Substitutions in a minibinder against a Yokenella regensburgei CBM-cenC domain

The target is a CBM-cenC domain-containing protein from Yokenella regensburgei, and the sequence used may be a single domain of it. The binder is a helical miniprotein of 63 residues.

Target sequence: MSTENLIIDGSFAEELVHWRTSSPEYVTIVHNPPGDNYAKIAVGNATGLTQVVPRAAGDYTLTFRSCYVGPNCSVRVWGQNQSGGWEFIIFPNMPVNYNQNIWNTNTFNFNVAEKYTEFKVEFYASYQTTFMFTNVSVTKQ

Starting binder: SYMAELQDDFKGMSQEDFDRIMNRAVEISMEHDLVQEDYEKIMYYAIRFKMEVDDAVKLLGLV

The predicted pose of the binder on its target:
Amino acid sequence: MSTENLIIDGSFAEELVHWRTSSPEYVTIVHNPPGDNYAKIAVGNATGLTQVVPRAAGDYTLTFRSCYVGPNCSVRVWGQNQSGGWEFIIFPNMPVNYNQNIWNTNTFNFNVAEKYTEFKVEFYASYQTTFMFTNVSVTKQ
Amino acid sequence: SYMAELQDDFKGMSQEDFDRIMNRAVEISMEHDLVQEDYEKIMYYAIRFKMEVDDAVKLLGLV
């Protein structure tokens, strides 16, 4: 088991510098001293926030904290195939939570098959919803 | 939720195909002011039964 976090800046200390989104207008980094920053995705339309992890094949654990989780929010893991396309690895259910003062720790295990050359983690909000999260960590098992 | 039942259906699905389905489902849902459950049903039918989003909407009688 590795203790190294493969996610760069999972607490958004440098805002979105190490993250990608096609719709930055829907993503806000909220400063929350003395705690860590957190990301807020608030959409009428769908938006994802992603980071690619270049290491492949093996067993991994994704951990993150979340508070406000509206309907149709999700975390996803995608694997990149040999043609450069992205395919789902996991799409776990996210229970709703409408109280932003209650933070939950989320942990998901997943396997990256040998056929994938790398994987990415995506935080996603699809339709008229809000998703607040931080402390993103991926460790190899 | 309807989305939670789709775990096996997501395996091997390309992001291009998912984004195409989702973008159209969101567009129709916003255009017709559909509630979250209706949006979820559209996504479920499009993915589970591999039908076009517009066909799913027609089948469900949502517009």

The site on the target spans a set of strands carrying Arg76, Trp78, Trp86, Phe88, Ile89, Lys120 and Tyr124, together with loops carrying Asn45, Pro71, Asn72, Phe91, Asn93 and Tyr127. All structures and outcomes here come from computation, not from experiment. Each step alters the template, meaning the best design so far, and is compared with it. Substitutions are always in the binder.

Step 1. Phe18Val shrinks a residue in the binder's second helix that rests against the target's Arg76, Phe88 and Phe91. For this variant, predicted affinity declines sharply. No reliable bound structure emerges. Valine probably cannot fill the space among these large side chains, and it has no ring to set against the aromatics or the arginine.

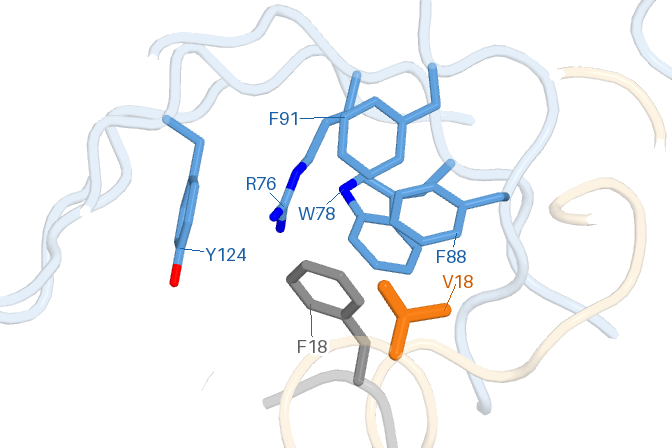
Phe18Val near the target's Arg76, Phe88 and Phe91, with the old side chain in gray, the new one in orange and target residues in blue. Each close-up shows one of several predicted models, with close polar atoms joined by dashes; some don't hold up in repeat predictions, and the text doesn't count them.

Step 2. Met13Lys and Gln15Ala come together. Met13, in a loop, lies against the target's Phe88 and shares a backbone hydrogen bond with it. Gln15, in the second helix, contacts the target's Trp78, pairs backbones with Trp86 and hydrogen bonds to Lys120. Predicted affinity is diminished versus the template, and the binder's placement becomes uncertain. Alanine likely lacks the reach for Trp78 and Lys120, while lysine brings charge near Phe88; either could be responsible.

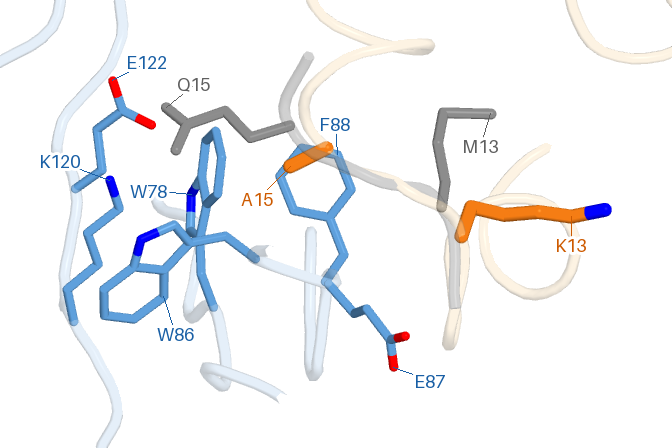
Gln15Ala and Met13Lys beside the target's Trp78, Trp86, Phe88 and Lys120.

Step 3. Gln7Ile and Ser29Val replace polar residues with branched nonpolar ones. Gln7, in the first helix, hydrogen bonds to the backbone of the target's Phe91. Ser29, in the second, touches the target's Tyr127 and bonds to it through its own backbone. The prediction is for greatly weakened binding, with no dependable bound arrangement. Isoleucine cannot supply glutamine's hydrogen bond and valine may crowd Tyr127, but the two effects are not separated.

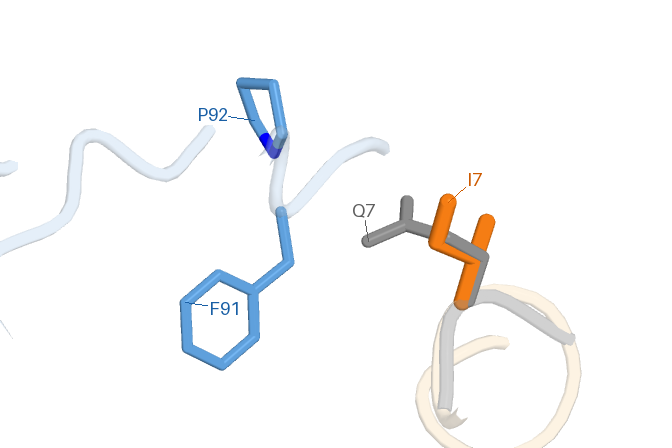
Gln7Ile beside the target's Phe91 and Pro92, with the variant laid onto the earlier design's pose.

Step 4. Phe10Leu changes a first-helix residue lying against the target's Phe88 and Phe91. Gln36His changes a third-helix residue that touches the target's Pro71 and hydrogen bonds to Asn72 and the Tyr127 backbone. For this pair, computed affinity improves, and both enter the template. Leu10 keeps contact with both phenylalanines. His36 preserves the glutamine's interactions and also settles against Asn72, so its ring may fit this loop more closely. This step alone cannot divide the credit.

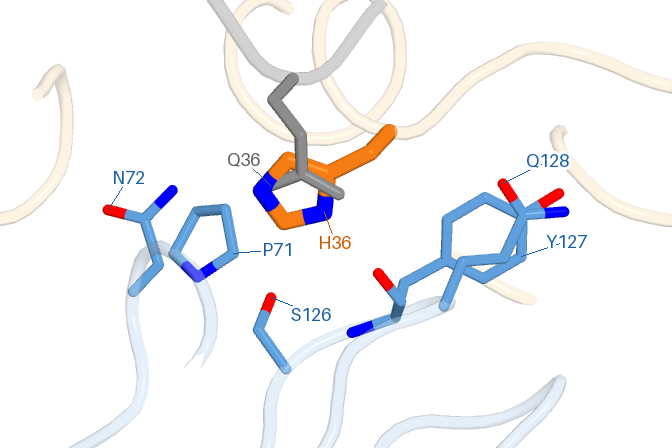
Gln36His among the target's Pro71, Asn72 and Tyr127.

Step 5. Tyr39Gln removes a third-helix ring that now leans on the target's Tyr127. Expected affinity is reduced versus the template, so the tyrosine stays. Gln39 hydrogen bonds to the target's Asn72 but leaves Tyr127, and elsewhere the binder's Met22 loses touch with the target's Ala46. In this setting, the new bond apparently does not repay the lost packing.

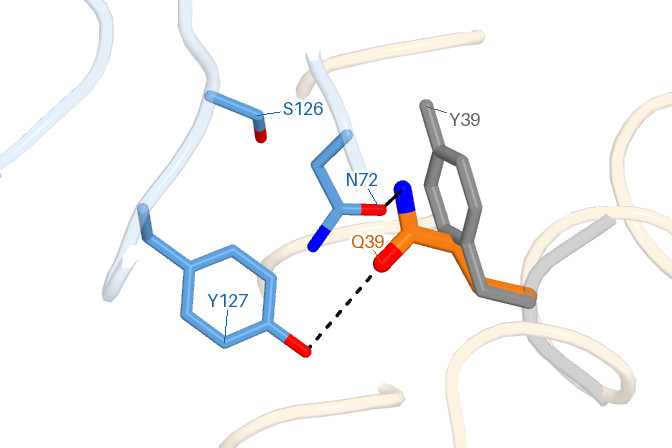
Tyr39Gln near the target's Asn72, Ser126 and Tyr127, with the old binder laid onto the new pose.

Step 6. Met30Lys alters a second-helix residue that only grazes the target's Gly44 and Tyr127. Binding is predicted to strengthen relative to the template, and Lys30 is carried forward. The lysine lies along Tyr127 and hydrogen bonds to the target's Asn45, while the binder's His36 gains contact with the target's Thr129. The benefit plausibly comes from engaging both Asn45 and Tyr127 where methionine contributed little.

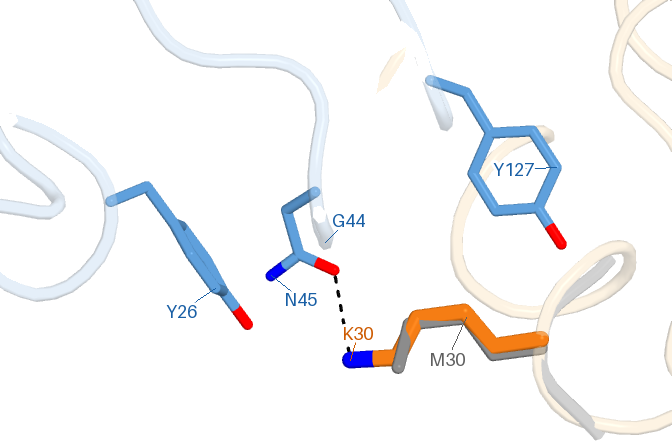
Met30Lys beside the target's Gly44, Asn45 and Tyr127.

Step 7. His36Gln restores the starting residue in place of a histidine that contacts the target's Pro71, Asn72 and Thr129 and has hydrogen bonds with Asn72, Tyr127 and Gln128. For this variant, modelled affinity falls steeply, and the complex cannot be placed with confidence. The single substitution shows that this template depends on His36. Glutamine can also form hydrogen bonds here, so the flat, rigid ring is the likely advantage.

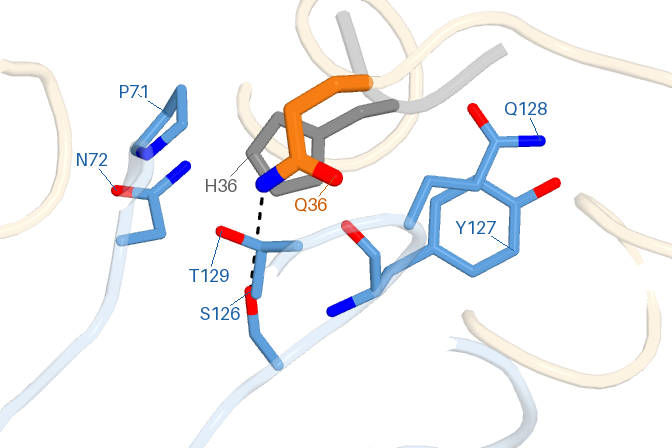
His36Gln among the target's Pro71, Asn72, Tyr127, Gln128 and Thr129.

Step 8. Met22Glu is combined with Tyr39Gln. Met22, in the second helix, sits against the target's Ala46 and Tyr124, and Tyr39 against its Tyr127. Predicted affinity is improved over the template, which takes on both. Glu22 forms a salt bridge with the target's Arg76 and hydrogen bonds to Tyr124 while still touching its side chain. Gln39 bonds to Asn72 and this time retains contact with Tyr127. Since Tyr39Gln alone was unfavorable, the charge pairing is the likelier source of the gain, although Glu22 is not tested alone and Lys30 has arrived since step 5.

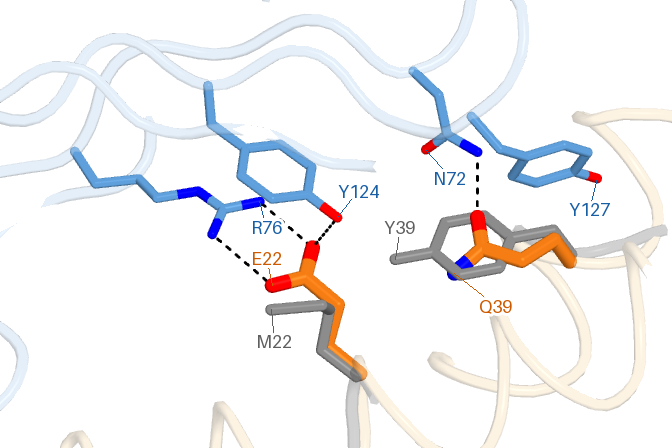
Tyr39Gln and Met22Glu with the target's Asn72, Arg76, Tyr124 and Tyr127, the old binder laid onto the new pose.

Step 9. Lys30Ile replaces the lysine that bonds to the target's Asn45 and lies along Tyr127, and Glu40Ala trims a third-helix residue resting on the target's Asn72. Binding is predicted to be about unchanged, and the template stands. Ile30 makes nonpolar contact with both Asn45 and Tyr127, while Ala40 hardly reaches Asn72. Unless the two effects offset each other, packing can stand in for the lysine's hydrogen bond and Glu40 adds little.

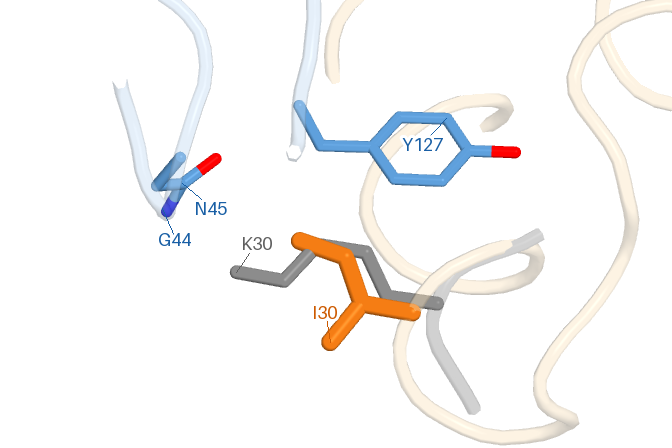
Lys30Ile beside the target's Gly44, Asn45 and Tyr127.

Step 10. Gln7Arg and Lys30Trp both introduce larger side chains. Gln7 touches the target's Phe91 and bonds to its backbone, and Lys30 spans the target's Asn45 and Tyr127. For this pair, computed affinity declines heavily. Arg7 finds no lasting partner, and Trp30 keeps Tyr127 but gives up Asn45. Either loss could matter, though the outcome is consistent with step 3, where Gln7 was also replaced.

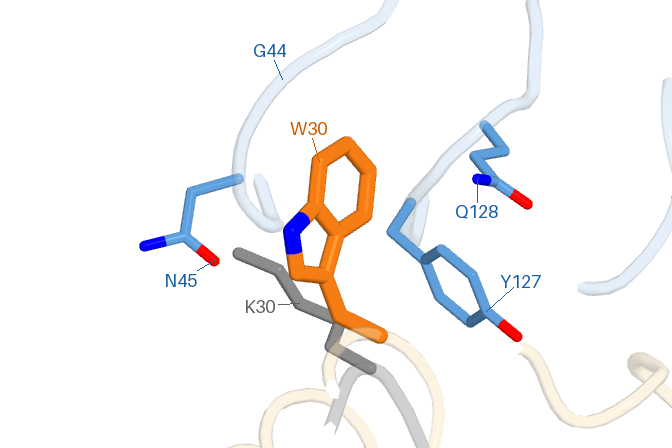
Lys30Trp near the target's Asn45, Tyr127 and Gln128.

Step 11. Leu10Lys puts a charge where the leucine rests on the target's Phe88. Expected affinity is diminished versus the template. Lys10 touches both Phe88 and Phe91, so the contacts alone do not explain the decline. One possibility is the cost of partly shielding a charged group from water on this nonpolar patch.

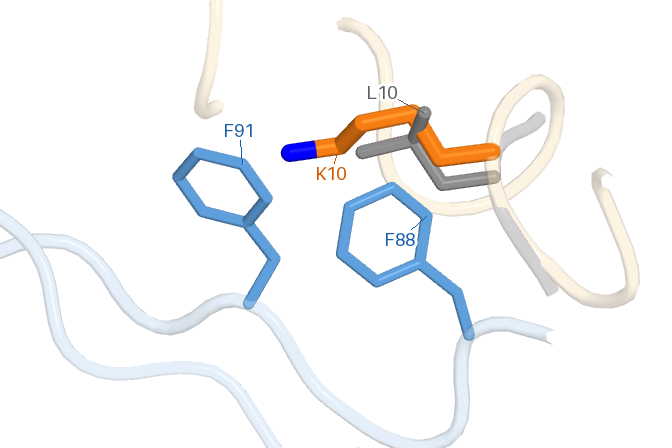
Leu10Lys beside the target's Phe88 and Phe91.

Step 12. Leu10Lys is paired with Lys30Asn, changing the leucine on the target's Phe88 and the lysine on its Asn45 and Tyr127. The prediction is for much weaker binding, with no trustworthy bound structure. The decline exceeds that of Leu10Lys alone, which suggests that Asn30 adds a penalty. Short and polar, it may offer neither lysine's reach nor isoleucine's nonpolar surface.

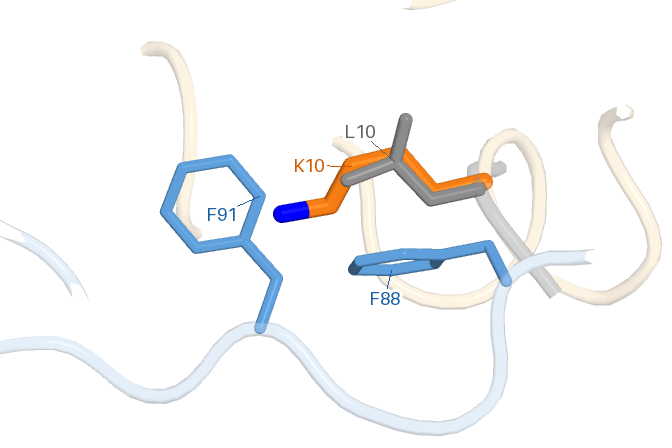
Leu10Lys, one of this step's substitutions, with the target's Phe88 and Phe91.

Step 13. Glu22Tyr replaces the glutamate that pairs with the target's Arg76 and bonds to Tyr124. For this variant, predicted affinity drops sharply, and the binding position is left unresolved. Tyrosine cannot form the salt bridge. Because uncharged methionine was accommodated in earlier templates, the bulky ring probably fits poorly as well.

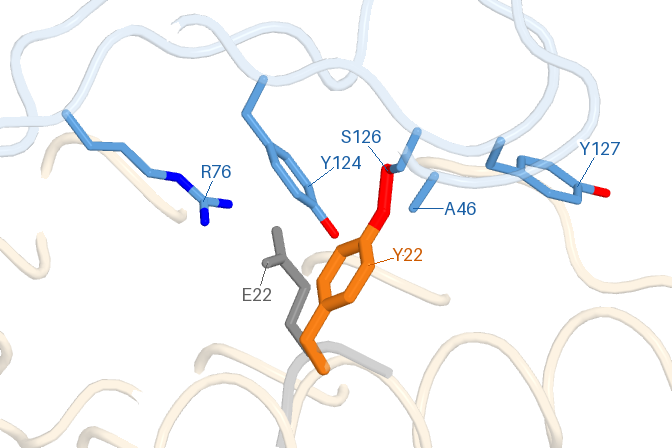
Glu22Tyr near the target's Arg76, Tyr124 and Tyr127.

Step 14. Glu22Tyr is joined by Lys30Glu, replacing the partner of the target's Arg76 and Tyr124 and reversing the charge beside its Asn45 and Tyr127. Modelled affinity is greatly diminished versus the template, again without a credible complex. A glutamate at position 30 does not rescue the design. Since Tyr22 alone produces a large loss, little else can be inferred about Glu30.

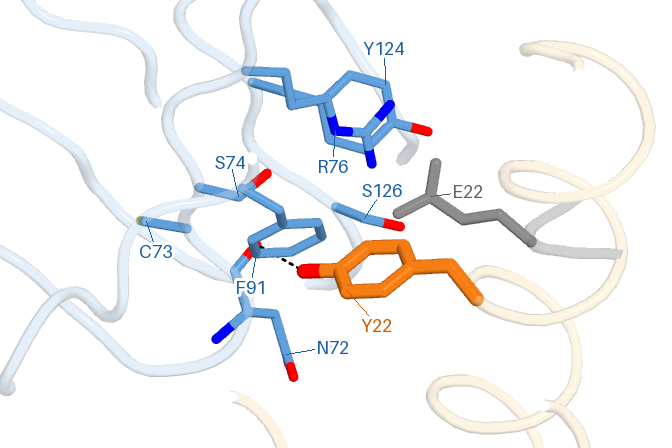
Glu22Tyr, one of this step's substitutions, near the target's Arg76, Phe91 and Tyr124.

Step 15. Glu40His exchanges the third-helix residue that rests on the target's Asn72. Binding is expected to stay about level with the template, which keeps Glu40. His40 holds the contact and adds a hydrogen bond to Asn72 without evident benefit. As with alanine in step 9, the position seems tolerant, perhaps because the binder's His36 and Gln39 already engage Asn72.

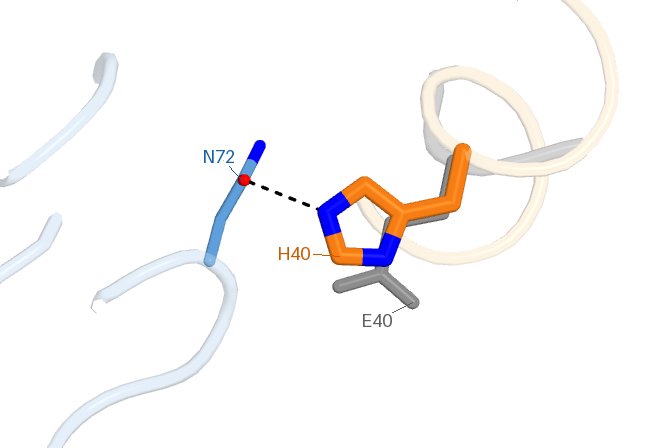
Glu40His beside the target's Asn72.

Step 16. Lys11Tyr changes a residue in the loop after the first helix that merely brushes the target's Phe88. For this variant, predicted affinity improves, and Tyr11 enters the template. The ring settles against the target's Ile89, and the binder's Phe18 regains contact with Phe88, although Ser1 loses a hydrogen bond to the target's Asn93 and Gln39 parts from Tyr127. The gain probably comes from covering more nonpolar surface with a previously underused position.

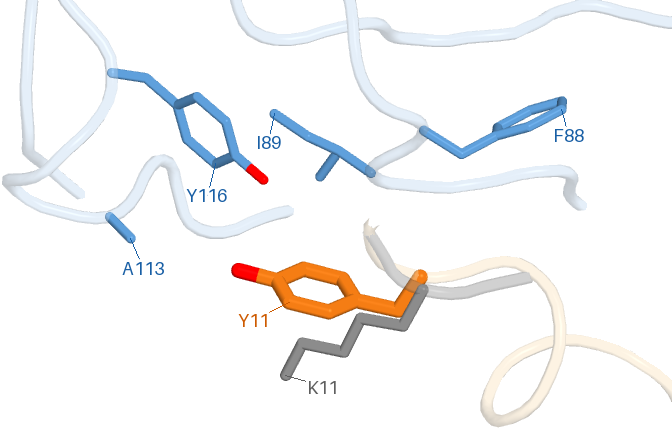
Lys11Tyr near the target's Phe88, Ile89, Ala113 and Tyr116.

The best design overall is the product of step 16, carrying Phe10Leu, Lys11Tyr, Met22Glu, Met30Lys, Gln36His and Tyr39Gln. Its predicted binding is far better than that of the starting binder, and its interface is modelled with confidence.

Final binder: SYMAELQDDLYGMSQEDFDRIENRAVEISKEHDLVHEDQEKIMYYAIRFKMEVDDAVKLLGLV

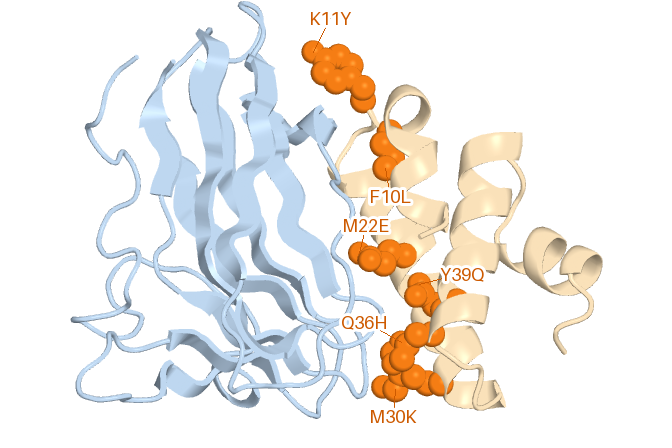
The whole final complex, with the target in pale blue, the binder in pale orange and the side chains that differ from the start as orange spheres.

Over the target's Phe88, Ile89 and Phe91, the predictions favor nonpolar cover: phenylalanine at binder position 18, leucine over lysine at 10 and tyrosine at 11. Beside this patch, they favor glutamate at 22, facing the target's Arg76 and Tyr124. Gln7, Met13, Gln15 and Ser29 are worth keeping, with the caveat that each was changed only in an unfavorable pair.

At the target's loops, the predictions favor histidine at binder position 36, against Pro71, Asn72 and Tyr127. Position 30 does best with a side chain that engages both Asn45 and Tyr127, either lysine or apparently isoleucine. Gln39 is supported only in the company of Glu22 and Lys30, and position 40 appears permissive. The predictions argue against a small side chain at 18, a positive charge at 10, a bulky ring at 22 and a return to glutamine at 36, and less firmly against asparagine or tryptophan at 30.